Redesigning a minibinder against a PTS IIA subunit, one round at a time

Target, the PTS lactose/cellobiose transporter subunit IIA from Erysipelotrichaceae (possibly one domain of it): MQQELTNVSCEIIAKVGTAKGLFVEAIETAAAGQLDQARALLSEGEQIFNQGHEAHGQLLTQFAAGAEVKVDLLLVHAECQMMSAEDFKVIAEEVIAIAEKRIHA
Starting binder, an 81-residue minibinder: SEEEEEEEEEFLSKYAGVIREYLEAQDVVLDILRLIYEAQDGNGVLSRSAARAIIRLQQFLDQQLEKGLEEIVIEYDEANQ

This is the structural model for those sequences.
């Protein structure tokens, strides 16, 4: 049980950490005017982020089935990294969407 | 016991409060981003310096979120030793 939580937490951290880096790069790339590349970075980051989010979803399913899961600092870190990555995704989406809207206006 | 239930309720309340503050701060970050776009001349591209500032602001909020949650978890664990 505890080893399984640690393994899931580490998987989340690895996946969303990679995704966050791609989302940050997408923001910077869009600011440099390279919108097609920014979209590709966003898409790649989303694919990897979804893998981490799926791992977290499997953990939540165990909670709903009545498994006892203790919140530890590793899980807190994993959840914070997932929230951080998702927020950078939202920022990247907004940057790209505004740029697309102004081009087509 | 009632004491354990009260401590758990207080823990969950503090945990939710930190997350609520973070989400409110996130709305401000997005508002700032939109204001920067409104101030720019017409090309739809965020300047490099503005992008860097938004990234740094978000990173700061992420650090505050994690610090706040870690403190609550540590306090809860110490109270239940």
């Amino acid at each position: 049980m505890q080893q399984e939580l640690t393994n899931v937490s580490c998987e989340i951290i690895a996946k969303v950490g990679t995704a966050k880096g791609l989302f940050v790069e997408a923001i910077e790339t869009a600011a440099a005017g390279q919108l097609d590349q920014a979209r590709a970075l966003l898409s790649e980051g989303e694919q990897i982020f979804n893998q981490g989010h799926e791992a977290h979803g499997q953990l939540l399913t165990q909670f709903a089935a009545g498994a006892e899961v203790k919140v530890d600092l590793l899980l807190v870190h994993a959840e914070c990294q997932m929230m951080s990555a998702e927020d950078f995704k939202v920022i990247a989406e907004e940057v790209i969407a505004i740029a697309e809207k102004r081009i087509h206006a | 016991s009632e004491e354990e239930e009260e401590e758990e309720e207080e823990f969950l309340s503090k945990y939710a409060g930190v997350i609520r503050e973070y989400l409110e701060a996130q709305d401000v970050v997005l508002d700032i981003l939109r204001l920067i776009y409104e101030a720019q001349d017409g090309n739809g591209v965020l300047s490099r310096s503005a992008a860097r500032a938004i990234i740094r602001l978000q990173q700061f909020l992420d650090q505050q979120l994690e610090k706040g949650l870690e403190e609550i978890v540590i306090e809860y664990d110490e109270a239940n030793q």

The binder met the target with two helices and the loop between them. From helix 1, Tyr22, Gln26, Leu30, Leu33, Arg34 and Tyr37 faced a target helix surface running from Met83 through Asp87, Val90, Ile91, Glu94 and Val95 to Ile98. Helix 2 placed Ile54, Ile55, Gln58 and Gln59 around the target's Val24, Ile27, Glu28, Phe88 and Ile91, then ran on through Asp62, Leu65, Glu66, Leu69, Glu70, Val73 and Ile74 toward Ser84, Cys80, His77, Val76 and Leu73. The site was therefore largely greasy, with acids at Asp87 and Glu94. No binding was measured for any design here; the structures and the effects are all computed. Each round tested one or two replacements on the incumbent, the best design so far.

1. Round 1 tested D77N, near the end of binder helix 2. Asp77 had no steady contact with the target. With the replacement, predicted binding was stronger, and D77N was carried forward. The side chain of Asn77 made a hydrogen bond to the backbone of the target's Val71. Nearby, binder Val73 now touched target Val71 and Val76, and binder Leu46 reached Val95. A neutral amide probably suited this spot better than a charged acid.

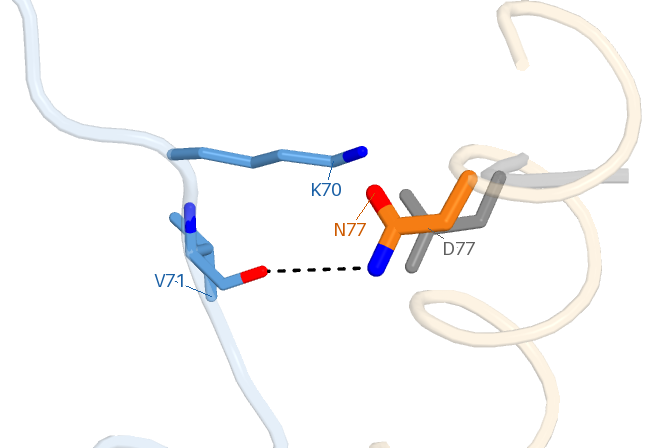
Close-up of D77N, with the old side chain in gray, the new one in orange, and the target's Lys70 and Val71 in blue. These views use one predicted model apiece and draw its polar contacts as dashes; the discussion ignores those that don't recur across predictions.

2. Round 2 combined L23M/E66D. Leu23, on helix 1, had no steady contact with the target, while Glu66, on helix 2, hydrogen-bonded to the target's His77 and lay against His77 and Cys80. Predicted binding was about the same, so the incumbent stayed. Met23 also found no steady contact. Asp66 kept the hydrogen bond and the Cys80 contact but lost its packing on His77, and binder Val73 let go of Val76. Keeping the acid may have preserved most of what mattered at position 66.

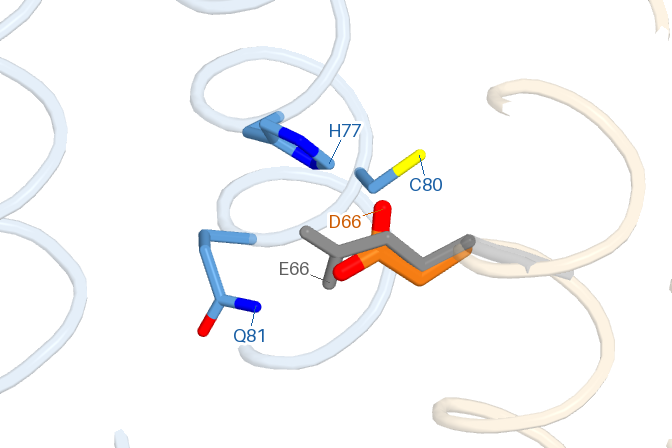
Close-up of E66D beside the target's His77, Cys80 and Gln81.

3. In round 3 the pair was I55W/E70W, both on helix 2. Ile55 sat among the target's Val24, Ile27, Glu28 and Phe88, and Glu70 lay against Leu73. Predicted binding was far weaker, and the pair was dropped. The model could not place either tryptophan with confidence, so there are no new contacts to read. Two large aromatic rings may simply have been too bulky, but the round cannot say which one did the harm.

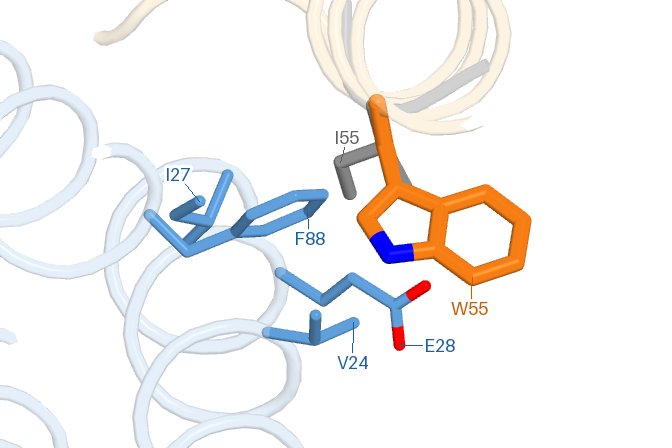
Close-up of I55W with the target's Val24, Ile27, Glu28 and Phe88.

4. The single replacement L33G came next, on helix 1, where Leu33 packed against the target's Glu94 and Val95. It left predicted binding far weaker, and the incumbent stood. Gly33 had no steady contact with the target. With no side chain, it could not replace the greasy contact that leucine had supplied, which is the likeliest reason for the loss.

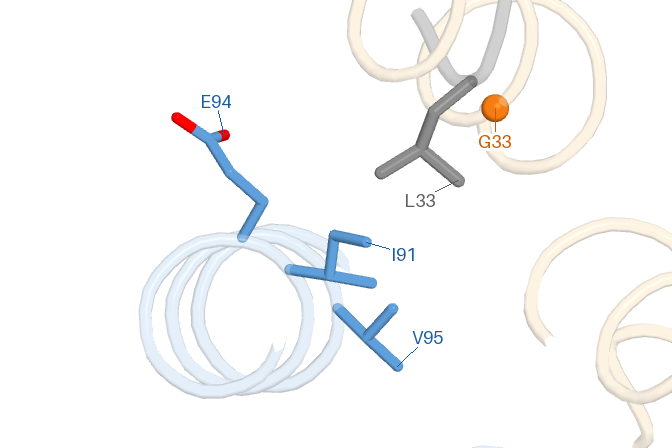
Close-up of L33G with the target's Ile91, Glu94 and Val95.

5. Round 5 joined Y22R/I55A. Tyr22 packed on the target's Met83 and Asp87 and hydrogen-bonded to Asp87; Ile55 filled the same Val24, Ile27, Glu28 and Phe88 surroundings as before. Predicted binding came out weaker, and neither replacement was kept. Arg22 formed a salt bridge with Asp87, but Ala55 made only slight contact with Phe88. Binder Ile19 and Leu30 picked up Met83 and Ile91, while Gln59 lost Phe88. The small alanine probably left too little greasy contact, though the pair was not separated.

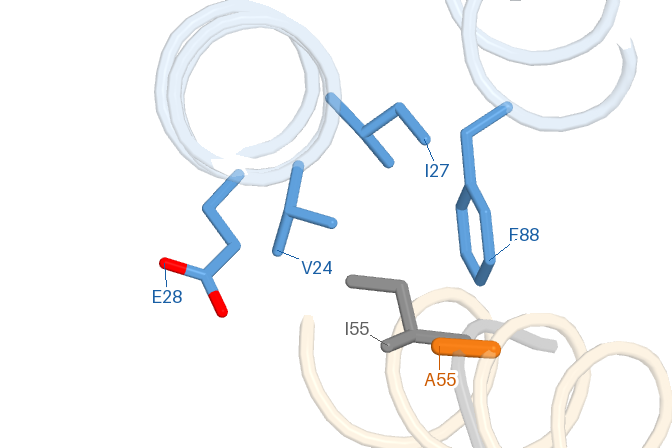
Close-up of I55A with the target's Val24, Ile27, Glu28 and Phe88.

6. Y37V/L69E changed both helices at once. Tyr37, on helix 1, rested on the target's Ile98, and Leu69, on helix 2, on Val76. Predicted binding was far weaker, and the incumbent was unchanged. Neither new side chain could be placed reliably. A charged glutamate is a poor match for a greasy neighbor such as Val76, which may have contributed, but the loss of the tyrosine ring cannot be ruled out.

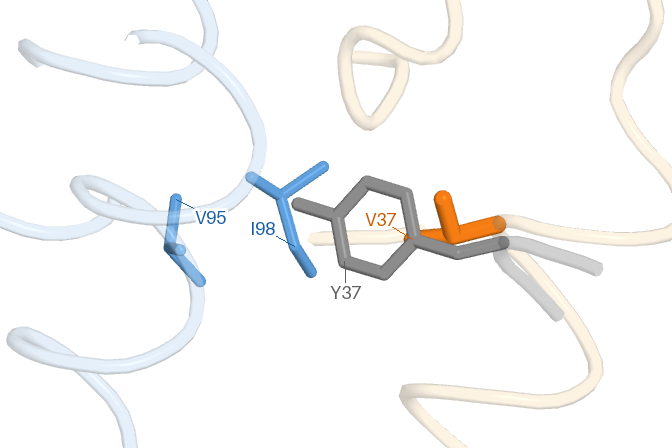
Close-up of Y37V with the target's Val95 and Ile98.

7. Round 7 returned to position 55 with I55L alone. Ile55 still touched the target's Val24, Ile27, Glu28 and Phe88. The modelled result was weaker binding, so isoleucine remained. Leu55 held on to Ile27, Glu28 and Phe88 but gave up Val24. Binder Leu30 gained Ile91, while Arg48 lost Ala31 and Gln59 lost Phe88. Since leucine is as greasy as isoleucine, the difference in side-chain shape probably mattered here.

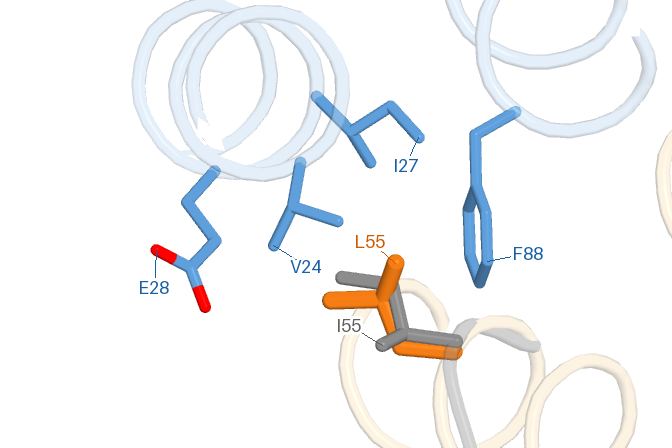
Close-up of I55L with the target's Val24, Ile27, Glu28 and Phe88.

8. D62L, on helix 2, replaced an acid that hydrogen-bonded to the target's Ser84 while sitting close to another acid, Asp87. Predicted binding was weaker, and Asp62 was retained. Leu62 packed on Cys80 and Ser84, and binder Val73 touched the target's Asp72. Removing the clash of like charges and adding greasy contact did not pay overall, perhaps because leucine cannot hydrogen-bond to the polar serine.

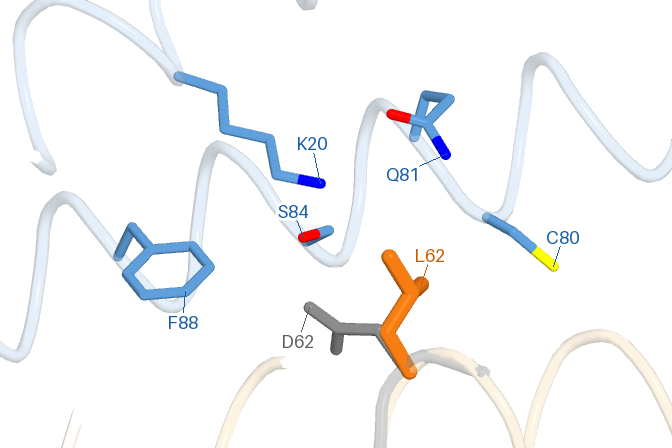
Close-up of D62L with the target's Lys20, Cys80, Gln81, Ser84 and Phe88.

9. Y22N/E70T altered one residue on each helix. Tyr22 packed on the target's Met83 and Asp87 and hydrogen-bonded to Asp87, and Glu70 lay against Leu73. Predicted binding was far stronger, and both replacements were carried forward. Yet Asn22 made only slight contact with Met83 and Asp87, and Thr70 only slight contact with Leu73 and Val76. Elsewhere, binder Ile19 reached Met83, Leu30 reached Ile91, and the Gln26 side chain hydrogen-bonded to the backbone of Asp87; Arg48 lost Ala31 and Leu69 lost its firm hold on Val76. These contacts do not account for so large a gain, nor can it be assigned to either replacement.

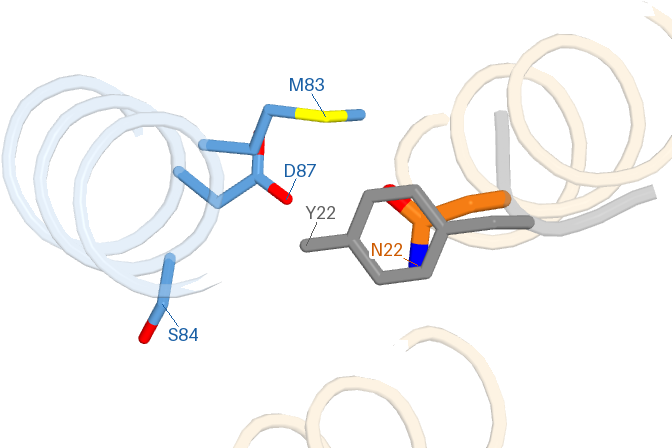
Close-up of Y22N with the target's Met83, Ser84 and Asp87.

10. Round 10 tried N22Y/I74V. In the new incumbent, Asn22 only grazed the target's Met83 and Asp87, and Ile74, on helix 2, packed on Leu73. Predicted binding was weaker, and the pair was set aside. Tyr22 recovered its packing and its hydrogen bond to Asp87, and Val74 stayed on Leu73. However, binder Gln26 lost its hydrogen bond to the Asp87 backbone, and Gln58 lost its contacts with Asp87. The larger tyrosine may have displaced those partners, although I74V may also have played a part.

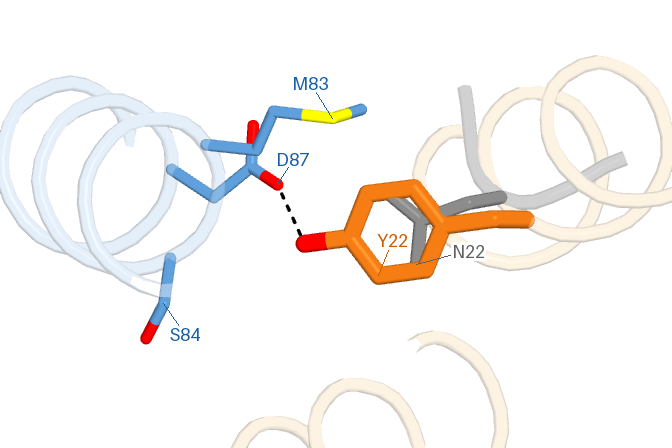
Close-up of N22Y with the target's Met83, Ser84 and Asp87.

11. L33Y/L46Q paired helix 1 with the loop. Leu33 packed on the target's Glu94 and Val95, and Leu46 on Ala31. Predicted binding was far weaker, leaving the incumbent in place. Tyr33 touched Val95 and Ile98 instead, while Gln46 had no steady contact. Binder Ser47 gained a hydrogen bond to Arg102, but Leu30 lost Val90. Swapping a greasy leucine for polar glutamine beside Ala31 is a plausible cause, as is the bulk of Tyr33; the round does not separate them.

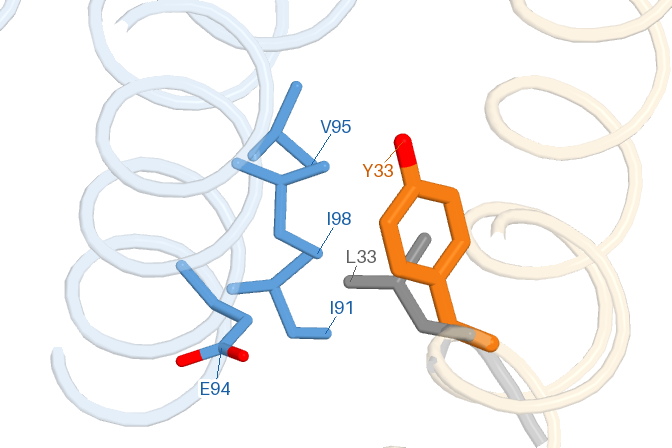
Close-up of L33Y with the target's Ile91, Glu94, Val95 and Ile98.

12. L69N was tested by itself on helix 2, where Leu69 made light contact with the target's Val76 and Cys80. The prediction was far weaker binding, and leucine stayed. The model gave no trustworthy placement for Asn69. A polar amide probably fits poorly in this greasy stretch, even though the leucine's own contacts looked modest.

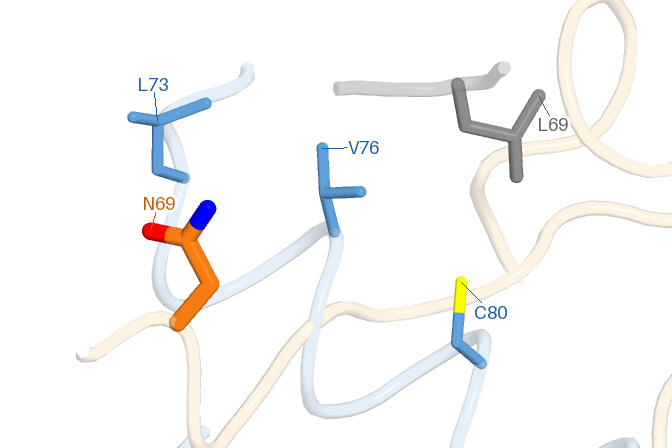
Close-up of L69N, the variant laid onto the earlier design's pose, with the target's Leu73, Val76 and Cys80.

13. Round 13 examined L30G, on helix 1. Leu30 packed on the target's Val90 and Ile91. Predicted binding was far weaker, so the replacement was rejected. Gly30 made only slight contact with Glu94. Binder Val29 moved onto Ile91, but Gln26 lost its hydrogen bond to the Asp87 backbone. The missing greasy side chain is the likely cause, and Val29 did not make up for it.

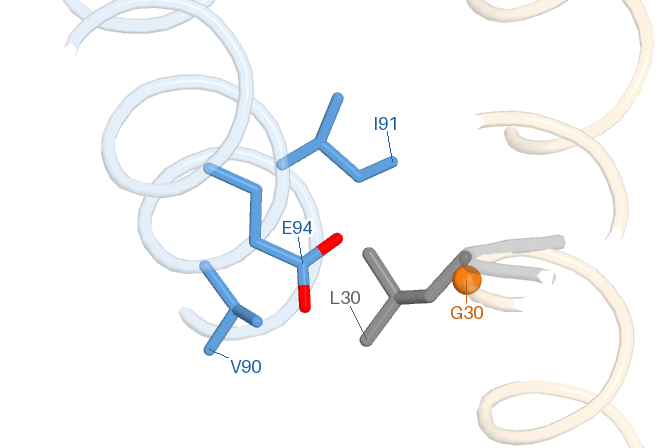
Close-up of L30G with the target's Val90, Ile91 and Glu94.

14. L33R put a positive charge where Leu33 packed on the target's Glu94 and Val95. Predicted binding was far weaker, and the incumbent held. Arg33 did form a salt bridge with Glu94 and packed on Val90, but the whole binder shifted. Binder Ile32 and Ile36 gained Ile91, while Tyr15 lost a hydrogen bond to Glu79 and Ile19 lost Met83. The added charge pairing apparently could not repay the loss of a greasy side chain at this position.

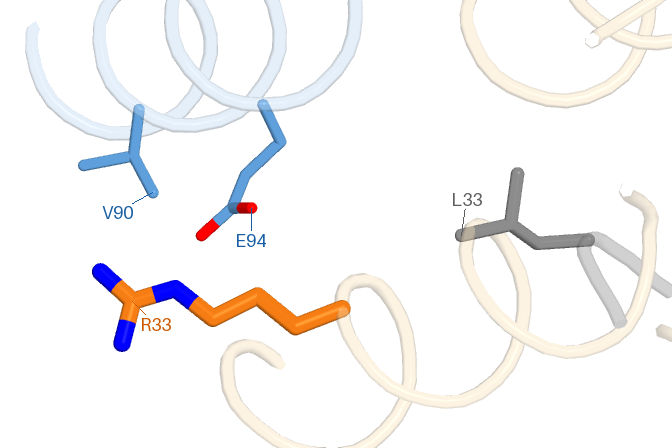
Close-up of L33R, the old binder laid onto the new pose, with the target's Val90 and Glu94.

15. N43D/V45A changed two loop residues. Asn43 made slight contact with the target's Arg102, and Val45 with Ala31 and Gly33. Predicted binding was about the same, and the incumbent was kept. Asp43 still only brushed Arg102, without a salt bridge. Ala45 packed on Ala31, and binder Phe11 gained Val71. Both positions contributed little contact to begin with, which may be why the changes hardly mattered.

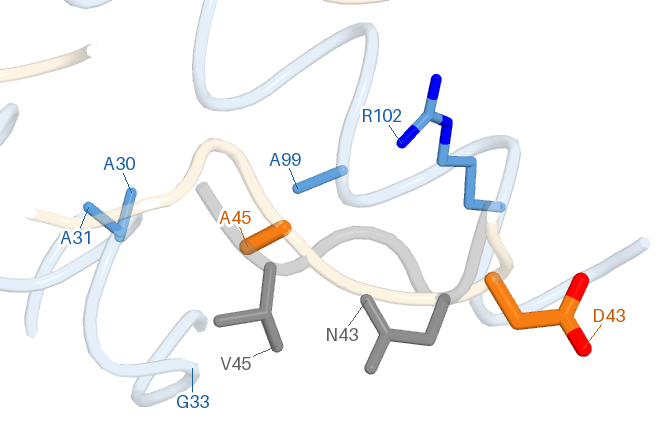
Close-up of V45A and N43D with the target's Ala30, Ala31, Gly33, Ala99 and Arg102.

16. Round 16 joined V73A/N80L, toward the end of helix 2. Val73 packed on the target's Val71, Leu73 and Val76, while Asn80 had no steady contact. Predicted binding was stronger, and both replacements were carried forward. Ala73 kept only Val71, but Leu80 packed on Val69. Binder Phe11 reached Val71, Leu30 reached Glu94, and Glu66 added a hydrogen bond to Gln81; Leu65 lost Cys80. The new greasy contact at Val69 may have helped, but the pair was not separated.

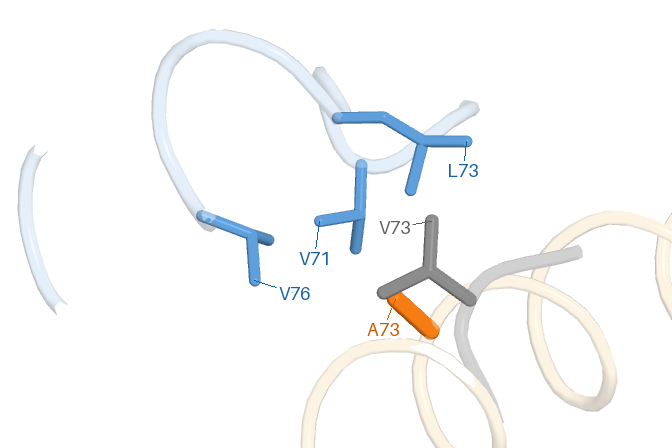
Close-up of V73A with the target's Val71, Leu73 and Val76.

17. L69N was tried again, now on the updated incumbent, where Leu69 packed on the target's Cys80. Predicted binding was once more far weaker, and Leu69 was kept. As before, Asn69 had no reliable placement. The repeat in a changed background supports the view that this position disfavors a polar amide.

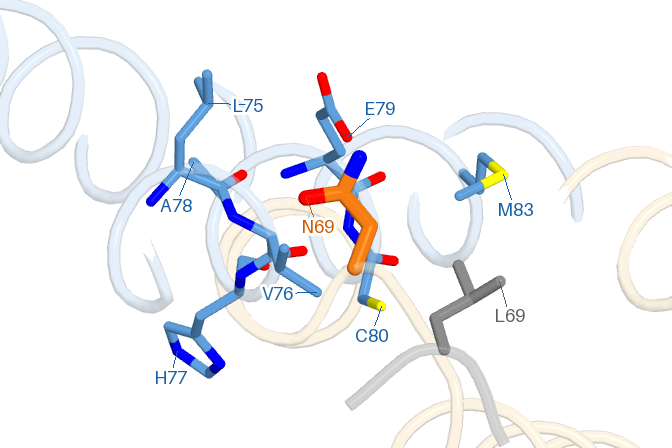
Close-up of L69N, the variant laid onto the earlier design's pose, with the target's Leu75, Val76, His77, Ala78, Glu79, Cys80 and Met83.

The best design overall was the incumbent from round 16, carrying Y22N/E70T/V73A/D77N/N80L relative to the start. Its predicted binding was far stronger than the starting design's, and its modelled interface was confident.

Final binder: SEEEEEEEEEFLSKYAGVIRENLEAQDVVLDILRLIYEAQDGNGVLSRSAARAIIRLQQFLDQQLEKGLTEIAIEYNEALQ

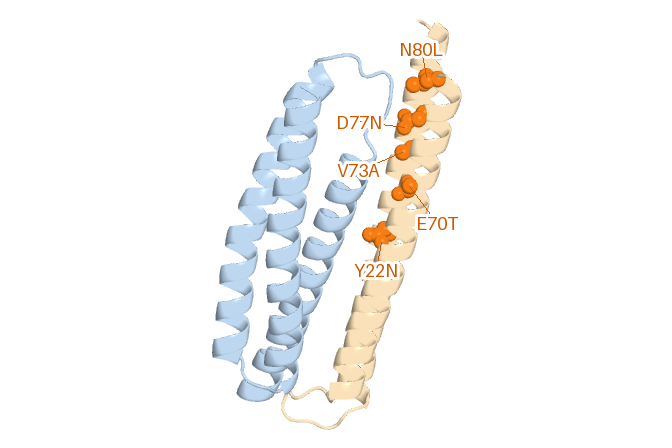
The whole final complex, with the target in pale blue, the binder in pale orange, and the side chains that differ from the start as orange spheres.

Taken together, the predictions favor a binder that keeps a greasy core on both helices. On helix 1, Leu30 against the target's Val90 and Ile91, and Leu33 against Glu94 and Val95, should stay leucine: glycine was far weaker at both, and at position 33 arginine failed despite its salt bridge. On helix 2, position 55 favors isoleucine among Val24, Ile27, Glu28 and Phe88, since even leucine alone was weaker. Position 69, near Val76 and Cys80, needs leucine rather than asparagine.

Polar groups are favored where they have a specific partner: Asp62 with Ser84, an acid at position 66 with His77, and Asn77 with the backbone of Val71. Around Asp87, a small Asn22 appeared in the better designs and tyrosine or arginine in weaker ones, but always alongside another change, so that preference is tentative. The same caution applies to Thr70, Ala73 and Leu80. The loop positions 43 and 45 look tolerant. The main things to avoid are glycine or polar side chains in the greasy core, and the assumption that a new salt bridge will pay for a lost greasy contact.